A surface crowded with arginines poses an awkward chemical problem. Their charged tips are well solvated, so a binder must repay the cost of displacing water while also fitting the acidic and aromatic side chains among them. The site here was such a surface, a largely helical face of an ArsR family transcriptional regulator from Thermococci, and the binder was a nanobody.

Target sequence: MHFALPESAEKVLEILEASGALSSRELSLKSRMPERTIRYALRILKEKGFVEEIYLLGDTRKRRYKLKAARDALCFV

Starting nanobody: QVQLQESGGGLVQAGGSLRLSCAVSGIPSDDYFAYWYRQAPGKQRELVAIILDSGRTNYADSAKGRFTISRDNTKNTVYLQMDNLKPEDTAVYYCNADDEDGDYWGQGTQVTVSS

This is the structural model for those sequences.
Amino acid sequence: MHFALPESAEKVLEILEASGALSSRELSLKSRMPERTIRYALRILKEKGFVEEIYLLGDTRKRRYKLKAARDALCFV
Amino acid sequence: QVQLQESGGGLVQAGGSLRLSCAVSGIPSDDYFAYWYRQAPGKQRELVAIILDSGRTNYADSAKGRFTISRDNTKNTVYLQMDNLKPEDTAVYYCNADDEDGDYWGQGTQVTVSS
Repeated sequence: MHFALPESAEKVLEILEASGALSSRELSLKSRMPERTIRYALRILKEKGFVEEIYLLGDTRKRRYKLKAARDALCFV
Repeated sequence: QVQLQESGGGLVQAGGSLRLSCAVSGIPSDDYFAYWYRQAPGKQRELVAIILDSGRTNYADSAKGRFTISRDNTKNTVYLQMDNLKPEDTAVYYCNADDEDGDYWGQGTQVTVSS
């Protein structure tokens, strides 16, 4: 049910906190990490309940990821 | 063309062991992250174990200490060693490989653990 949080996932959380909803490709560009590394981080974050998938209207082939609202309230300073 | 083929499932008594195999073709052996998922009847598919192209691993809490994911790059094969099996481990187990171009799924292999 819970996995250890990799360093790549911490970076993804930071970027999503700063930028809002992003695709795995956008996260890859902003983080300078390979897209498969981003997808690994996102799988872990989804399993932990920190992020959710959303789809933009008119672009059903591409996913965006954003922090869950309850997860935002638990963010540490 | 990428293909994943799982094997090694079967019926085993509680406390027993199985080793699942996932033979991968169409992707170089050091060019993908591999995942094992499982799905019990009526439940959502859940992630169990992860191995990166570097060999680093990560496990679900339910798998830690009992399951070991590994890979043999010379055979391009990913393994899941499952020890101390429990009836709640009964599920179809799926192999998944994720490379730069996309992700690929095997057909699944049934694991049944009886008491």

All structures and shifts in binding were predicted by computation, and none was confirmed by measurement. Numbering runs sequentially along each chain and follows no antibody scheme. Each step changed the binder in the baseline, the best design so far, and changes were carried forward only when they improved on it.

In the starting model, the binder's D53, D98, E100 and D103 formed salt bridges along a row of target arginines, R36, R39 and R43. Its F33, Y35, L47, I50 and L52 covered the region around target F3 and Y40.

## Step 1: Y35→D

My read on Y35→D was a large predicted loss in affinity. This CDR1 tyrosine had rested against target Y40 and R43, and with aspartate the binder could not be placed reliably. An acid near an arginine looks attractive, but the broad packing surface of the ring probably mattered more.

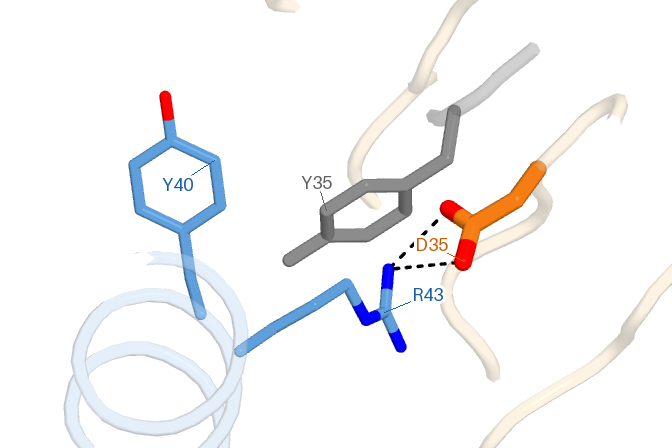
Y35→D beside target Y40 and R43, with the old side chain gray, the new one orange and target residues blue. Only one of the repeated predictions is pictured each time, with dashes for its possible hydrogen bonds; the discussion ignores those that don't recur across predictions.

## Step 2: N58→S and E100→R

With N58→S and E100→R present, the binder's hold was predicted to tighten, and this variant became the baseline. In CDR2, serine kept the packing on target F3 but gave up the asparagine's hydrogen bonds to target Y40 and the A4 backbone. In CDR3, the charge reversal traded a salt bridge with target R36 for one with target E35.

Elsewhere, binder Y37 reached target E47 and binder F33 met target R39, while some contacts, including binder I50 with target I44, lapsed. This step alone could not divide the credit between the changes.

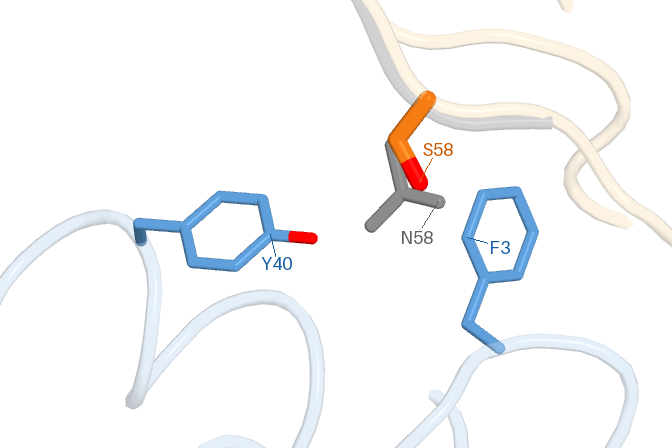
N58→S near target F3 and Y40, with the old binder laid onto the new pose.

## Step 3: F33→L

The F33→L variant was computed to bind much less strongly than the baseline. The CDR1 phenylalanine had lain against target R36, R39 and Y40, whereas leucine yielded no dependable complex. Flat rings pack well on arginines, which suggested that hydrophobicity alone was insufficient here.

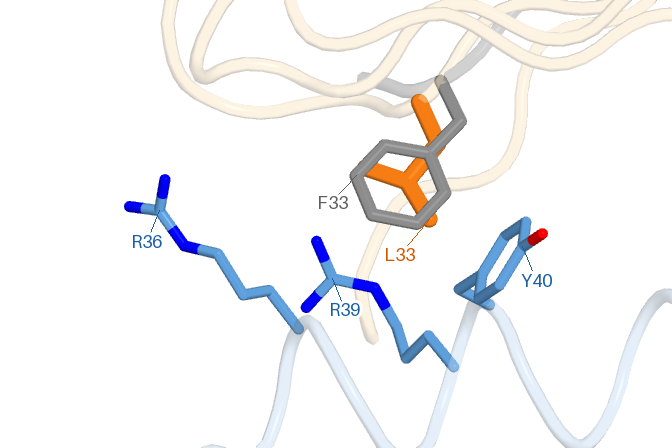
F33→L among target R36, R39 and Y40.

## Step 4: Y59→V and D103→Y

The prediction for Y59→V with D103→Y was a loss in affinity. Position 59 in CDR2 only grazed the target with either side chain. In CDR3, tyrosine relieved the aspartate's closeness to acidic target E53, hydrogen-bonded to that residue and packed on target R43 and R63, but it surrendered the salt bridge to R43. The lost charge pair may have outweighed these additions, although the valine could also have contributed.

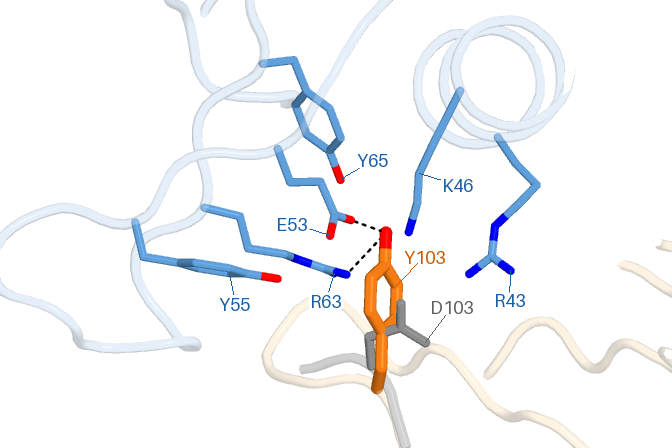
D103→Y with target R43, K46, E53, Y55, R63 and Y65.

## Step 5: N96→P and D101→L

Given N96→P and D101→L, the modelled grip loosened greatly. In CDR3, N96 had hydrogen-bonded to target R43, while D101 only brushed target R61. The variant had no convincing binding arrangement. Proline removes the amide and restricts the backbone, making it the likelier cause, though it was not tested alone.

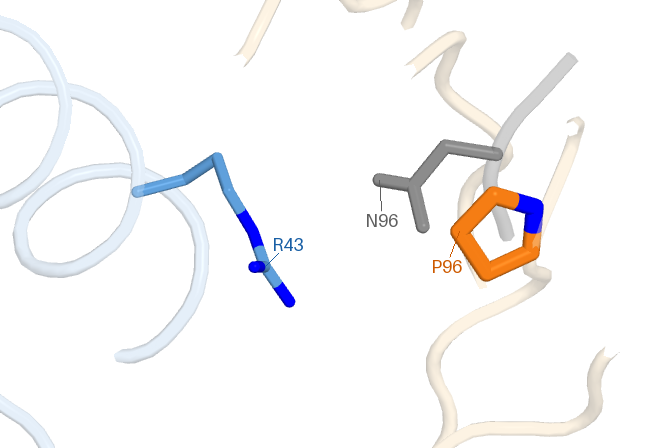
N96→P next to target R43.

## Step 6: S58→I

The S58→I variant was expected to bind far more weakly than the baseline. Serine had sat against target F3, and with isoleucine the binder's position became uncertain. Despite the aromatic neighbour, this spot apparently could not accommodate a bulky, branched, nonpolar side chain.

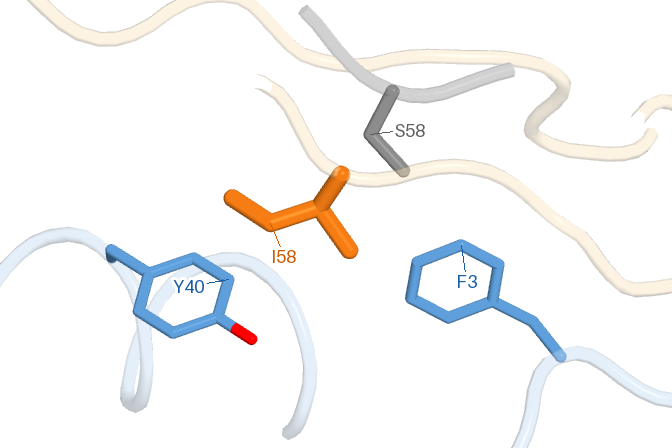
S58→I beside target F3 and Y40.

## Step 7: S54→D

My read on S54→D was a large computed gain in affinity, and it joined the baseline. The CDR2 serine had scarcely reached target R36, whereas aspartate packed against it and formed a salt bridge alongside binder D53. Arginine can engage more than one carboxylate, and the new acid plausibly filled the role that binder E100 had vacated.

Binder L52 also settled onto target R36, and binder S58 gained a hydrogen bond to target Y40. The improvement came even though binder F33 left Y40 and binder R56 drew near the like charge of R36.

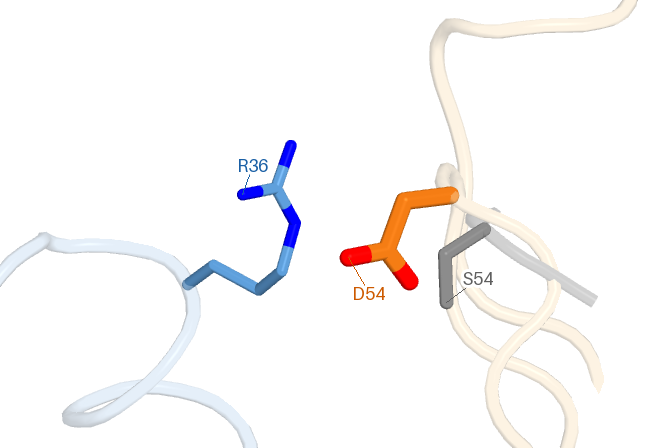
S54→D next to target R36.

## Step 8: F33→L and D98→I

With F33→L and D98→I in place, the predicted hold weakened sharply. F33 had packed on target R36 and R39, and D98 in CDR3 had formed salt bridges with target R39, R43 and R63. No trustworthy complex emerged. Since F33→L had already been damaging alone, this said little about D98.

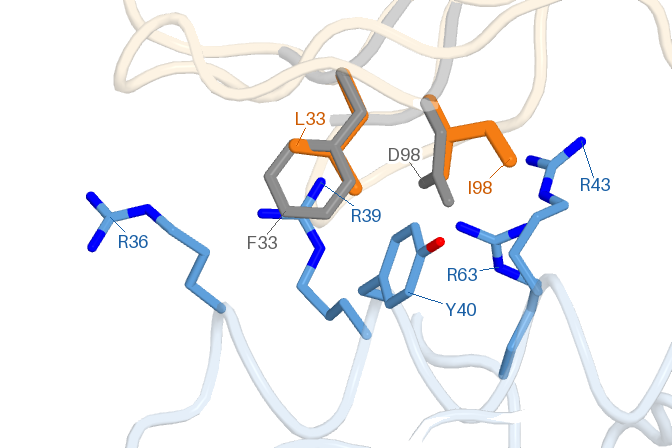
D98→I and F33→L with target R36, R39, Y40, R43 and R63, the variant laid onto the earlier pose.

## Step 9: R100→E

The R100→E variant bound much less strongly than the baseline in the prediction. Arginine had packed on target E35 and R39 and paired with the charge of E35, while glutamate merely skimmed R39. Several CDR2 contacts gained in step 7 also disappeared. This reversal isolated position 100, and suggested that the local acid mattered more there than the site's overall positive charge.

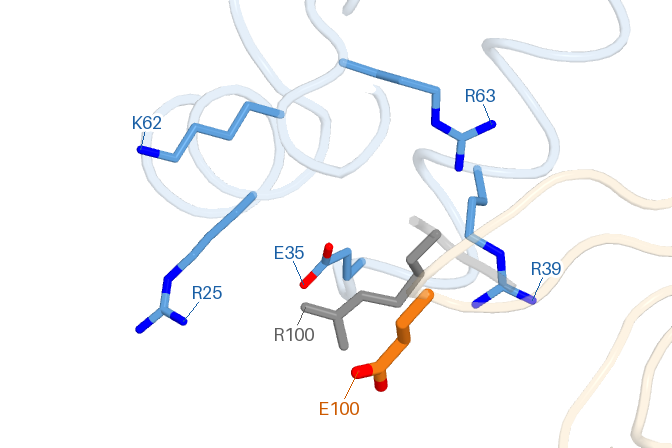
R100→E with target R25, E35, R39, K62 and R63.

## Step 10: F33→S

For F33→S, the forecast was a steep fall in affinity. The ring that had covered target R36 and R39 was gone, and the binder found no well-defined placement. As with leucine, the missing aromatic face was a likely reason.

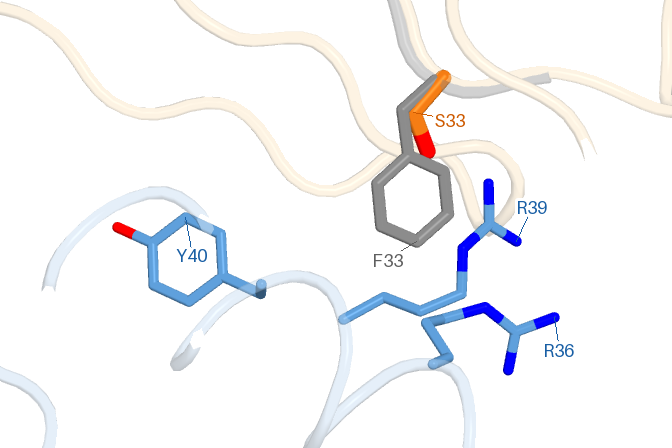
F33→S near target R36, R39 and Y40, the variant laid onto the earlier pose.

## Step 11: S58→N and D98→A

With S58→N and D98→A, the hold was expected to slacken greatly. S58 had packed on target F3 and Y40 and hydrogen-bonded to the latter, while D98 had paired with target R39, R43 and R63. The new complex was too uncertain to interpret. Removing an acid from that cluster was plausibly costly, but the effects could not be separated here.

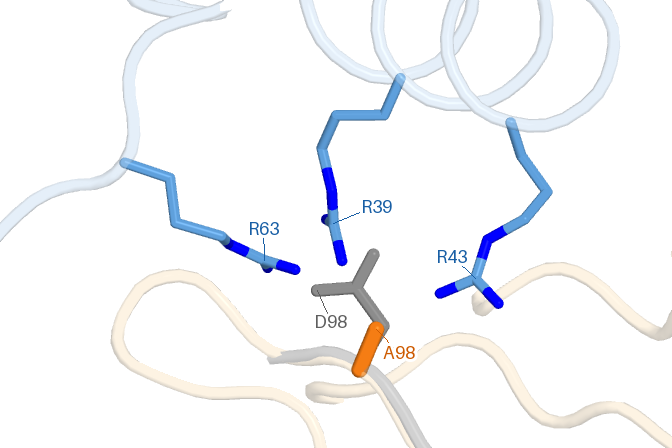
D98→A among target R39, R43 and R63, the variant laid onto the earlier pose.

## Step 12: D53→L and D54→G

The variant carrying D53→L and D54→G was modelled as binding far more weakly than the baseline. Both aspartates had formed salt bridges with target R36, and without them no reliable fit was found. CDR2 probably needed negative charge opposite this arginine.

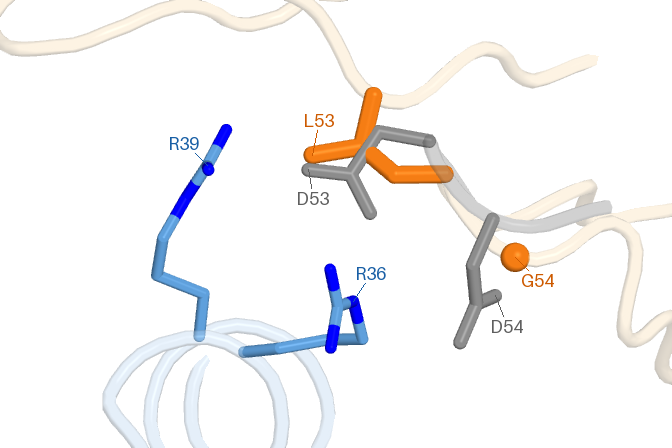
D53→L and D54→G near target R36 and R39, the variant laid onto the earlier pose.

## Step 13: D53→Y and Y59→H

I read D53→Y with Y59→H as a large predicted loss in affinity. D53 had paired with target R36, whereas Y59 lay at the fringe, by target H2 and F3. The variant's binding geometry remained unresolved. Exchanging the acid for a bulky ring was the more obvious suspect, though the histidine could not be cleared.

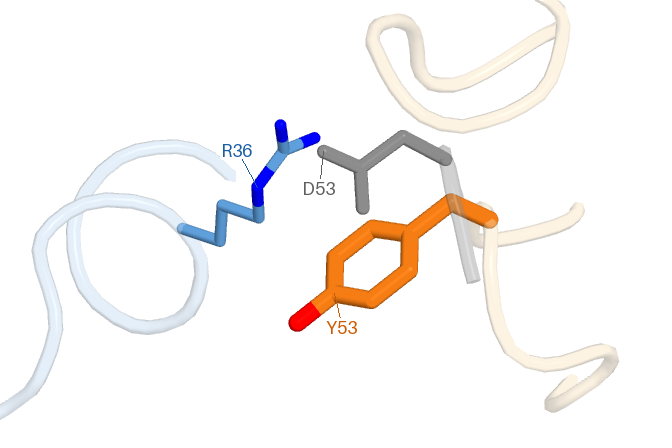
D53→Y next to target R36.

## Step 14: S58→N

With S58→N alone, the computed hold loosened. Asparagine retained the contact with target F3 and the hydrogen bond to target Y40, but no longer packed on Y40. Together with the isoleucine result, this suggested a preference for a small polar residue. The loss was milder than in step 11, implying that D98→A had done additional harm there.

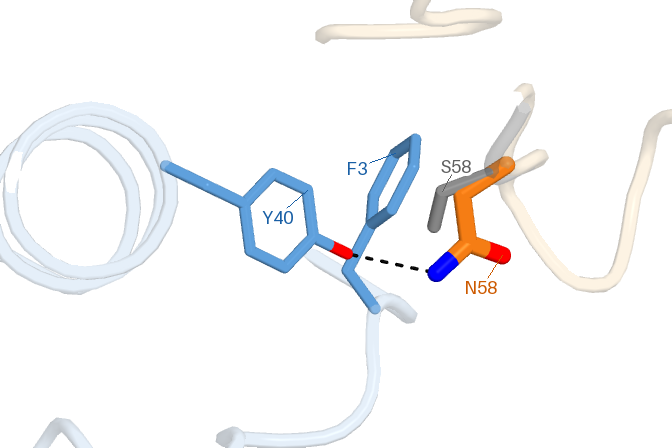
S58→N beside target F3 and Y40.

## Step 15: N96→G

The N96→G variant was predicted to bind less strongly than the baseline. Glycine lost the hydrogen bond to target R43 and made no lasting contact. The binder's framework Y37 also lost its hydrogen bonds to target R43 and E47, although binder R45 gained a salt bridge with E47. The asparagine may therefore have helped organize a wider polar network.

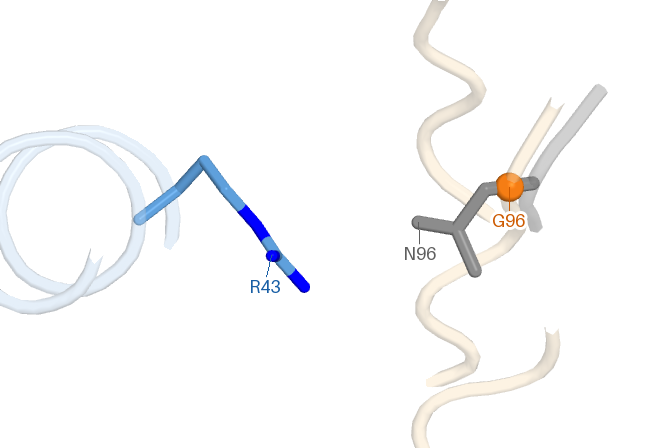
N96→G next to target R43.

## Step 16: F33→Y and Y59→S

My read on F33→Y with Y59→S was a large drop in modelled affinity. Tyrosine still packed on target R36 and R39, position 59 remained peripheral, and binder E46 gained a hydrogen bond to the backbone of target M1. These contacts did not explain the loss, and neither change was tested alone.

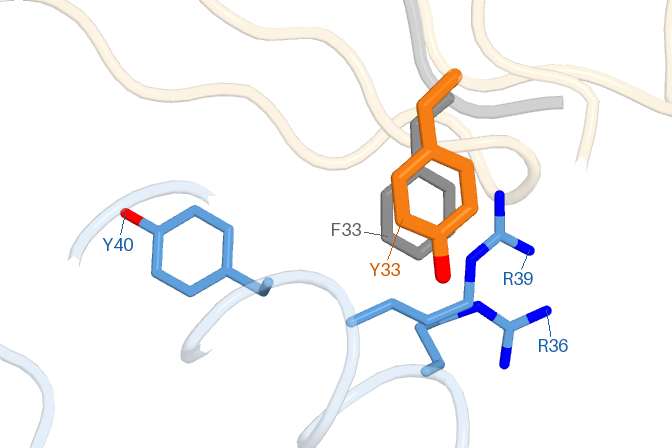
F33→Y among target R36, R39 and Y40.

## Step 17: D53→N

With D53→N present, the binder's grip was predicted to weaken. The salt bridge to target R36 became a neutral hydrogen bond, and binder D98 lost its pairing with target R63. Because asparagine nearly matches aspartate in shape, this comparison pointed to the charge itself as useful.

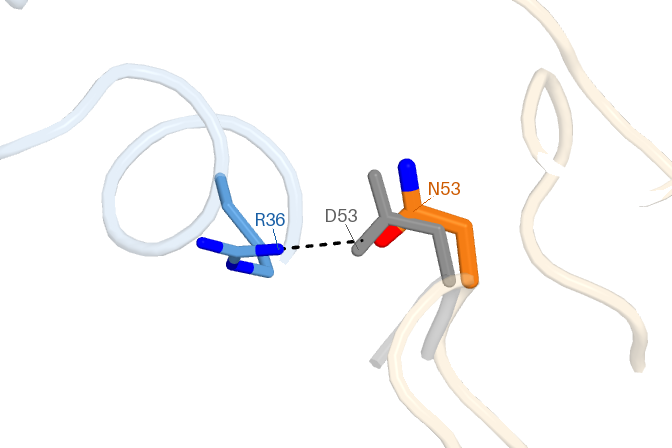
D53→N next to target R36.

## The final design and what the target wants

The best design overall came from step 7 and carried S54→D, N58→S and E100→R. It was predicted to bind far better than the start, with moderate confidence in the modelled interface.

Final nanobody: QVQLQESGGGLVQAGGSLRLSCAVSGIPSDDYFAYWYRQAPGKQRELVAIILDDGRTSYADSAKGRFTISRDNTKNTVYLQMDNLKPEDTAVYYCNADDRDGDYWGQGTQVTVSS

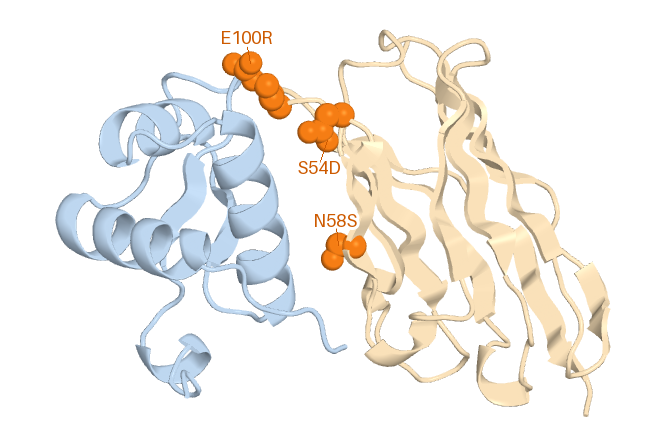
The whole final complex, with the target pale blue, the binder pale orange and side chains that differ from the start as orange spheres.

The predictions favored charges matched locally: binder aspartates at 53 and 54 against target R36, binder D98 among target R39, R43 and R63, and binder R100 against target E35. Binder D103, paired with target R43 and K46, also seemed worth keeping, on less direct evidence. Around these charges, the models favored aromatic binder residues, F33 and Y35, against the target's arginines, a small polar S58 beside target F3 and Y40, and the amide of binder N96 at target R43.

They disfavored replacing those rings with aliphatic or small polar groups, neutralizing the paired acids, enlarging position 58 or returning an acid to position 100. Binder Y59 also called for caution, since every variant that altered it fared worse, although it was never changed alone.